Biochemist: What are the target and the starting design?

Structural biologist: The target is an SMI1/KNR4 family protein from Superficieibacter electus, possibly a single domain of it: MGTLLLPAADLPDGFCYPARFCRLIGQNLLDFDPWIVLTGQYLKIRYDGLRSRYPQRRLIPFARREDNDDVACWEAGKGEKVFIVHDFASPGWEQHETFECFADWFHHALDATLTFDDE

The binder is a nanobody, numbered sequentially along its chain: QVQLQESGGGLVQAGGSLRLSCAAAGRTSDSNNMGWFRQAPGKEREFVGTMLRRSGRTYYADSVKGRFIISRDNAKNTVYLQMNSLKPEDTAVYYCAAEGQSLRQEEYYQYWGQGTQVTVSS

Predicted starting complex, target first:
Amino acid sequence: MGTLLLPAADLPDGFCYPARFCRLIGQNLLDFDPWIVLTGQYLKIRYDGLRSRYPQRRLIPFARREDNDDVACWEAGKGEKVFIVHDFASPGWEQHETFECFADWFHHALDATLTFDDE
Amino acid sequence: QVQLQESGGGLVQAGGSLRLSCAAAGRTSDSNNMGWFRQAPGKEREFVGTMLRRSGRTYYADSVKGRFIISRDNAKNTVYLQMNSLKPEDTAVYYCAAEGQSLRQEEYYQYWGQGTQVTVSS
Repeated sequence: MGTLLLPAADLPDGFCYPARFCRLIGQNLLDFDPWIVLTGQYLKIRYDGLRSRYPQRRLIPFARREDNDDVACWEAGKGEKVFIVHDFASPGWEQHETFECFADWFHHALDATLTFDDE
Repeated sequence: QVQLQESGGGLVQAGGSLRLSCAAAGRTSDSNNMGWFRQAPGKEREFVGTMLRRSGRTYYADSVKGRFIISRDNAKNTVYLQMNSLKPEDTAVYYCAAEGQSLRQEEYYQYWGQGTQVTVSS
């Protein structure tokens, strides 16, 4: 496994990465246009940025759009839901789509991958 | 470490054209963007355009769309900004940026060139 996720010390209390996401990381499934999984220093940079811009939310990012500023995130205290956050939107206006769990988001991401260049 | 070197700036008359180059040295990721930004005197630096590294798809600020074209040289790890139909308001220092983790947000571009001056006379 050649990628680094956020260490527990940097994460909100009680947050654990979902097992299905860890499986995706372990299989090196990190890039499926238009989504890119965030790892290493770029994960840390985005994490710190989201904490600064949306301090009322405990967002943990895991993937970004290649073609806009949308970021897929978990939110500490909000269970398995995945929140699509439009980064750099004014606070209170950043929340877009929500998915019930990582698997639901992943199905959506794969559909987008199959149609991304259909222009 | 990525090192970026812009070239091709200069003085040009309104309506003219200029091509900027940005040569990259060092390790870059296929999934990260290379982009162009500019800063006019007394203004904040603004997005000009970016190329998605993997697909080659390009995106532009509205103010330059249709006039500026980003391209790349497959052999030289170099991106270009072809600037056509130049206007005095295009006068600025132009910066190349690499390893972008966002389309337009300069905060997420990790490496920057020193900039090259473009001056468009009326």

Every structure and binding outcome here is computed, not measured. The binder's CDR3 lies against the target's helical residues Tyr42, Ile45, Arg46 and Arg53, and also reaches Asp67, Asp69 and Phe88. CDR1 hydrogen-bonds to the target's strand residue Arg64, while CDR2 meets its loop residues Asp31, Glu66 and Phe116.

Biochemist: What does Q101W do in CDR3?

Structural biologist: The binder's Gln101 packs against the target's Tyr42 and hydrogen-bonds to Arg64 and, through its backbone, Arg46. The mutant is predicted to bind much worse. It has no reliable placement; tryptophan is probably too bulky and cannot replace the amide as a partner for arginine.

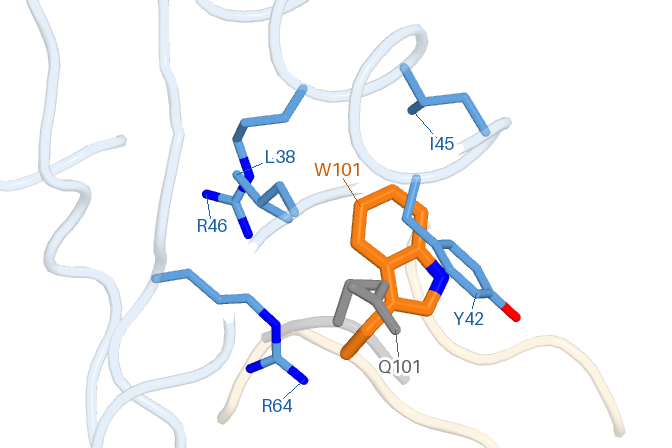
Q101W near the target's Tyr42, Arg46 and Arg64, with the old side chain gray, the new one orange and target residues blue. Throughout, dashed lines are the polar contacts of just the one model drawn; a bond that most other predictions lack is treated as absent in the text.

Biochemist: And L103Q?

Structural biologist: Leu103, also in CDR3, rests against the target's Asp67. With glutamine, the nanobody is predicted to bind more weakly. Its position becomes uncertain, hinting that leucine's branched, nonpolar shape helps seat the loop.

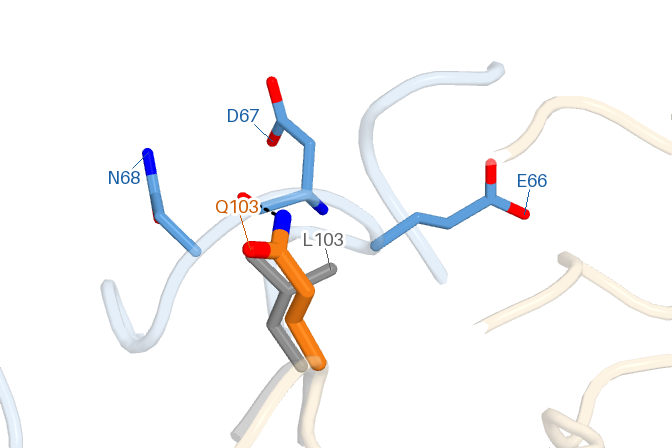
L103Q beside the target's Glu66, Asp67 and Asn68.

Biochemist: What about L52N in CDR2?

Structural biologist: The binder's Leu52 lies against the target's Glu66. This mutant is predicted to bind better and becomes the parent sequence. Asn52 keeps that contact, while the binder's Arg57 gains a salt bridge and Tyr59 a hydrogen bond to Glu66. Its Ser31 also hydrogen-bonds to the target's Asp31. A small polar residue probably lets neighbors gather around the carboxylate.

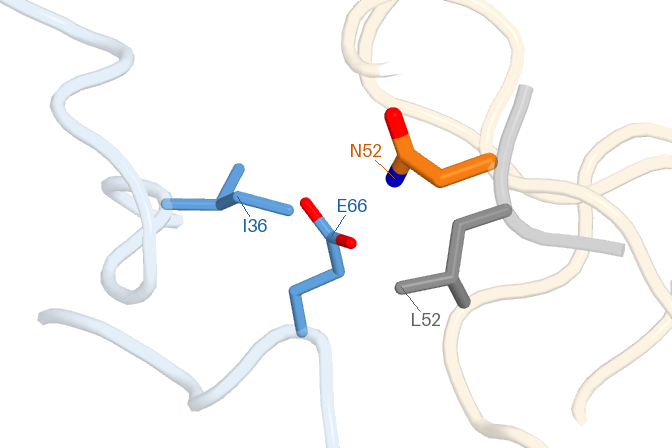
L52N with the target's Ile36 and Glu66.

Biochemist: How does Y59R+E99M+G100Y fare?

Structural biologist: The binder's Tyr59 hydrogen-bonds to the target's Glu66 and packs against it and Asp67. In CDR3, Glu99 hydrogen-bonds to the target's Tyr42, and Gly100 grazes Arg64. The combination is predicted to bind far more weakly. No dependable complex emerges. Lost hydrogen bonds or crowding at position 100 could be responsible, but the edits cannot be separated.

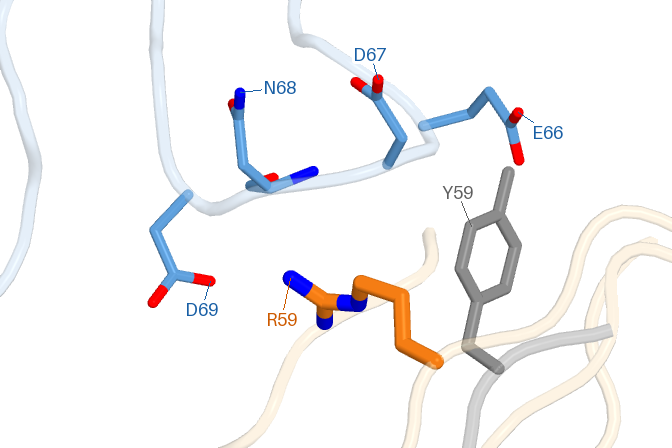
Y59R beside the target's Glu66, Asp67, Asn68 and Asp69.

Biochemist: And Y59K+G100L+S102G?

Structural biologist: This replaces the same tyrosine and glycine, plus the binder's Ser102, which hydrogen-bonds to the target's Asp69. It is predicted to bind much worse, again without a settled placement. A positive charge near the acidic loop apparently does not make up for whatever these edits disrupt together.

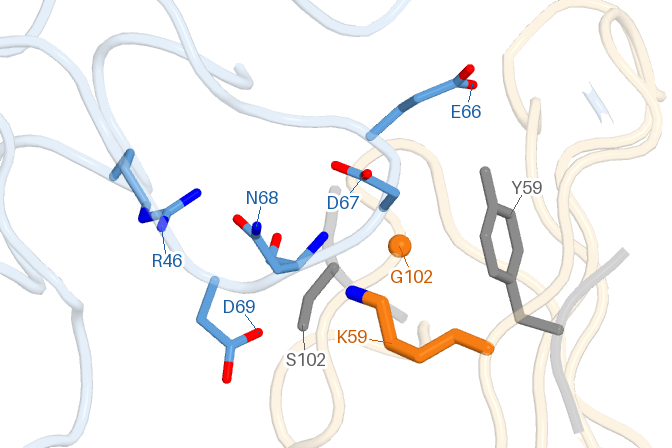
Y59K and S102G with the target's Arg46, Glu66, Asp67 and Asp69.

Biochemist: What happens with N32R+S55R+S102G?

Structural biologist: Asn32 in CDR1 brushes the target's Tyr42 and Arg64, Ser55 in CDR2 hydrogen-bonds to Glu66, and Ser102 to Asp69. The mutant is predicted to bind worse. The new Arg55 forms salt bridges with the target's Asp31 and Asp33, but Arg32, while packing on Tyr42, brings a like charge close to Arg64. The replaced serines' hydrogen bonds disappear, as do those of the binder's Ser31. Repulsion and lost bonds may together outweigh the gains.

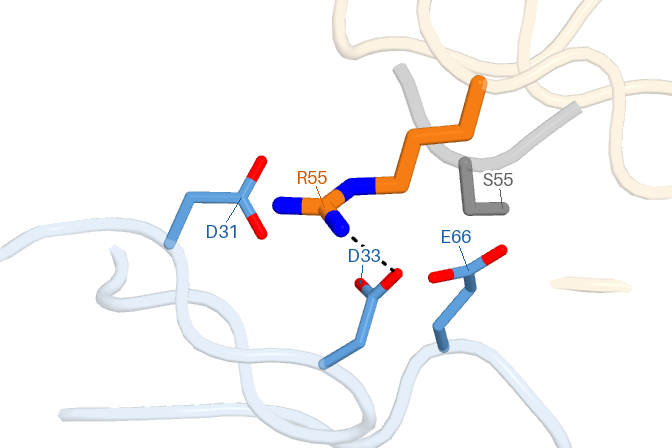
S55R near the target's Asp31, Asp33 and Glu66.

Biochemist: What does Q110D do?

Structural biologist: Gln110 in CDR3 leans on the target's Tyr42. With aspartate, the binder is predicted to bind far more weakly. It cannot be placed with confidence; a short, charged side chain probably suits this aromatic surface poorly.

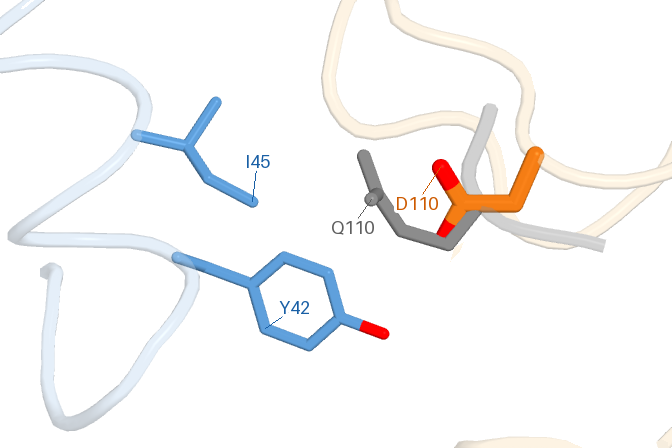
Q110D beside the target's Tyr42 and Ile45.

Biochemist: And Q110F?

Structural biologist: Replacing that same glutamine against Tyr42 gives a mutant that is predicted to bind more tightly, so it becomes the parent sequence. Phe110 covers both Tyr42 and Ile45 on the target. Burying more nonpolar surface likely outweighs the packing lost between the binder's Gln101 and the target's Arg64.

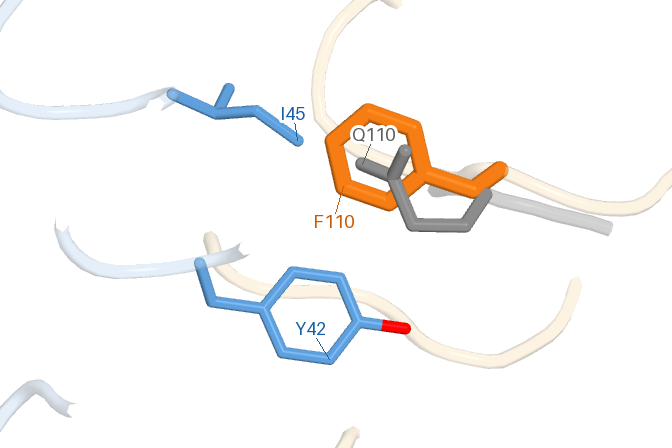
Q110F with the target's Tyr42 and Ile45.

Biochemist: What about Y108V?

Structural biologist: Tyr108 in CDR3 packs against the target's Ile45, Arg46 and Phe88 and hydrogen-bonds to Arg53. The valine mutant is predicted to bind much worse. Val108 only skims Arg46, and CDR2's contacts shift. Valine seems too short to span the site, and it has no hydroxyl.

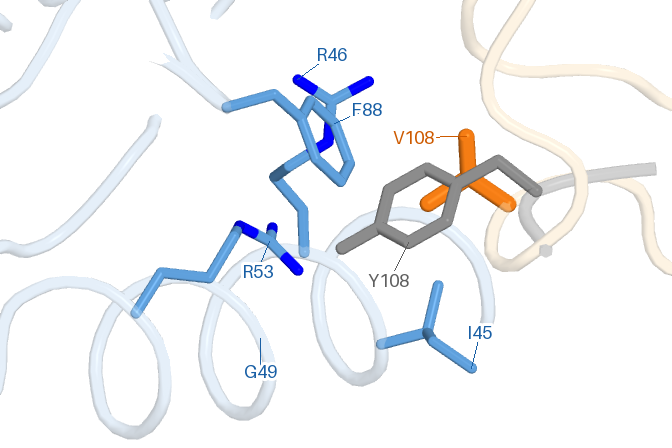
Y108V among the target's Ile45, Arg46, Arg53 and Phe88.

Biochemist: How about R57T+Y59N+F110L?

Structural biologist: The binder's Arg57 forms salt bridges with the target's Asp33, Glu66 and Asp117 and packs on Phe116. Tyr59 contacts Glu66 and Asp67, and Phe110 covers Tyr42 and Ile45. Together, the edits yield a design that is predicted to bind far more weakly. Neither Thr57 nor Asn59 holds a stable contact, and Leu110 touches the target's Gln41 and Tyr42 but misses Ile45. Shorter side chains probably fall short of their partners, though no single edit can be blamed.

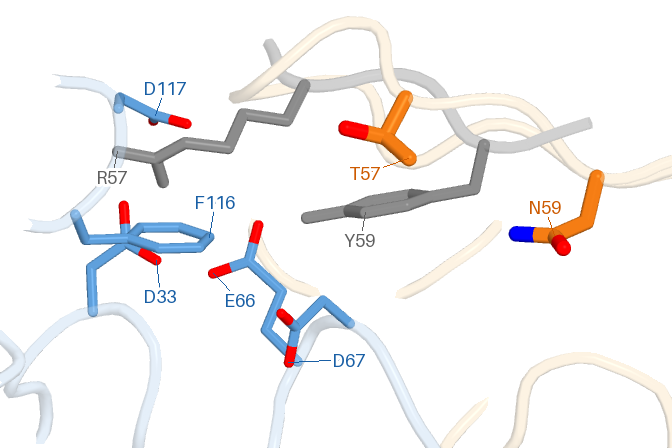
R57T and Y59N with the target's Asp33, Glu66, Asp67, Phe116 and Asp117.

Biochemist: And N52R?

Structural biologist: The binder's Asn52 sits against the target's Glu66. With arginine there, it is predicted to bind much worse. Arg52 does form a salt bridge with Glu66, but the binder's Ser55 and Tyr59 lose their hydrogen bonds to it, and Arg57 loses its bridge to Asp117. The long side chain seems to disrupt a network worth more than one ion pair.

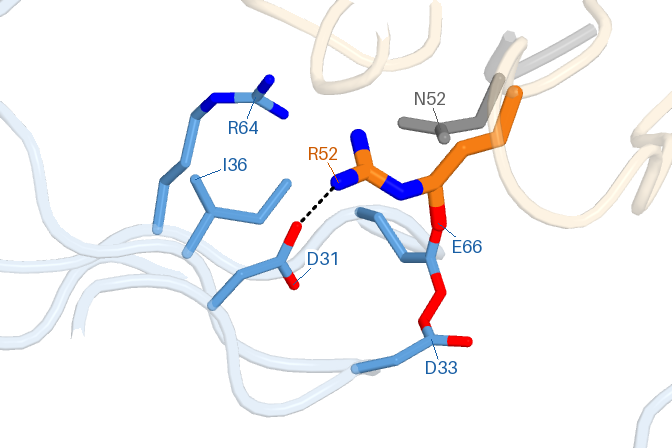
N52R near the target's Asp31, Asp33, Arg64 and Glu66.

Biochemist: What does E99D change?

Structural biologist: The binder's Glu99 hydrogen-bonds to the target's Tyr42. The mutant is predicted to bind about as well, so the parent sequence stays. Asp99 keeps the bond and packs on Tyr42, as does the binder's Ser29, while Gln101 trades its hydrogen bond to Arg64 for other contacts. Gains and losses apparently cancel.

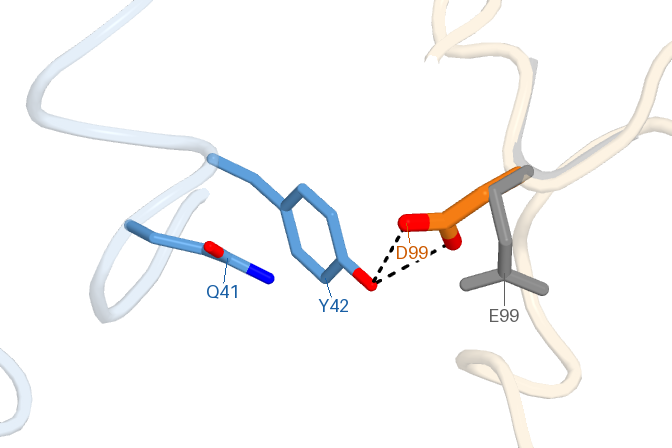
E99D beside the target's Gln41 and Tyr42.

Biochemist: And N32G+E99D+Q105V?

Structural biologist: The binder's Asn32 lightly touches the target's Tyr42 and Arg64, Glu99 bonds to Tyr42, and Gln105 in CDR3 hydrogen-bonds to Asp69 and packs on Phe88. This mutant is predicted to bind better and becomes the parent sequence. Gly32 only grazes Arg64, Asp99 and Ser29 again pack on Tyr42, and Val105 keeps only the Phe88 contact. Since E99D alone is neutral, the other edits probably contribute, perhaps because valine suits the aromatic ring, but the contacts do not clearly explain the gain.

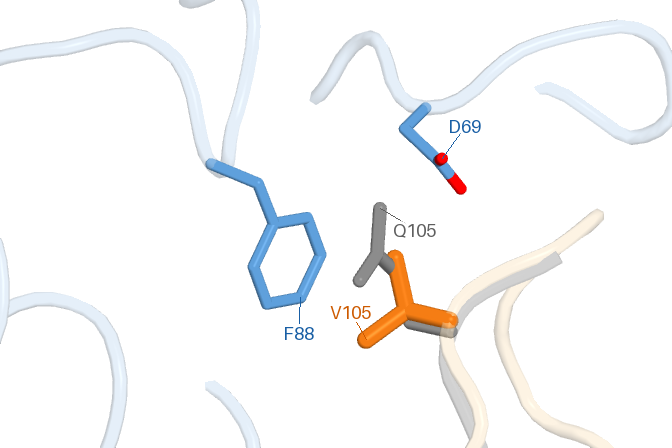
Q105V with the target's Asp69 and Phe88.

Biochemist: What about L103M?

Structural biologist: The binder's Leu103 now packs on the target's Asn68, and its backbone hydrogen-bonds to Asp69. With methionine, the design is predicted to bind more weakly. Met103 touches Asp67 and Asn68, but the backbone bond goes, and the binder's Ser29 leaves Tyr42. As with glutamine, a flexible, unbranched side chain may position the loop less well.

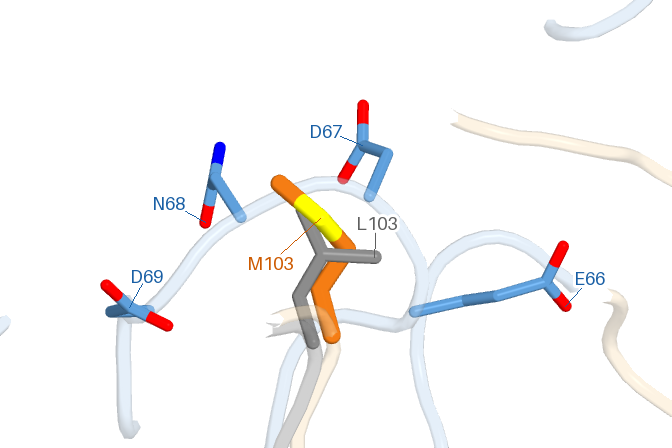
L103M beside the target's Asp67, Asn68 and Asp69.

Biochemist: And S31M?

Structural biologist: Ser31 in CDR1 packs against the target's Ile36, and its backbone hydrogen-bonds to Arg64. The mutant is predicted to bind far worse. Met31 makes only glancing contact with the target's Asp31, Ile36 and Arg64, and the binder's Ser29 again leaves Tyr42. The larger side chain probably pushes CDR1 away.

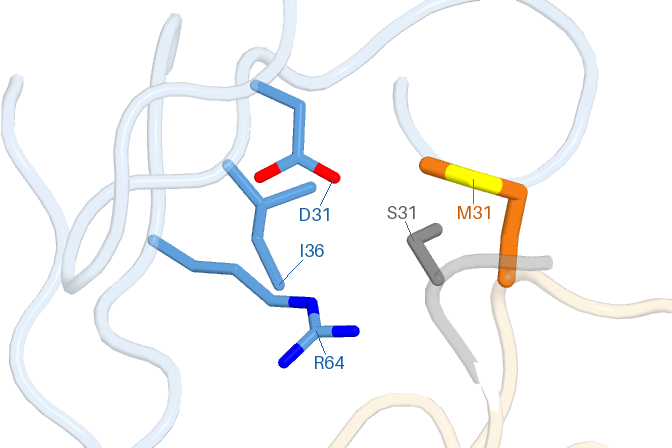
S31M near the target's Asp31, Ile36 and Arg64.

Biochemist: Which design comes out best overall?

Structural biologist: The one carrying N32G+L52N+E99D+Q105V+Q110F, which is predicted to bind far more tightly than the start, with a confidently modelled interface: QVQLQESGGGLVQAGGSLRLSCAAAGRTSDSGNMGWFRQAPGKEREFVGTMNRRSGRTYYADSVKGRFIISRDNAKNTVYLQMNSLKPEDTAVYYCAADGQSLRVEEYYFYWGQGTQVTVSS

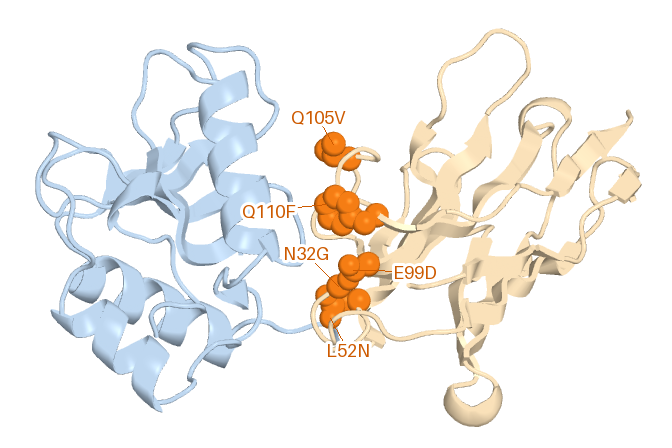
The final complex, with the target pale blue, the binder pale orange and side chains that differ from the start as orange spheres.

Biochemist: So what does this target want from a binder?

Structural biologist: The predictions favor aromatic side chains against the target's helical face: Tyr108 spanning Ile45, Arg46, Arg53 and Phe88, and Phe110 covering Tyr42 and Ile45. Nearby, they favor glutamine at binder position 101 for the target's Arg46 and Arg64, leucine at 103 and a small serine at 31. Either acidic residue serves at 99.

Around the target's Glu66, they favor a compact, polar Asn52 flanked by the binder's Ser55, Arg57 and Tyr59, although those three change only in combined edits. They disfavor bulk at binder positions 31 and 101, a small residue at 108, negative charge at 110, and added arginines that disrupt existing hydrogen bonds, even when these gain a salt bridge.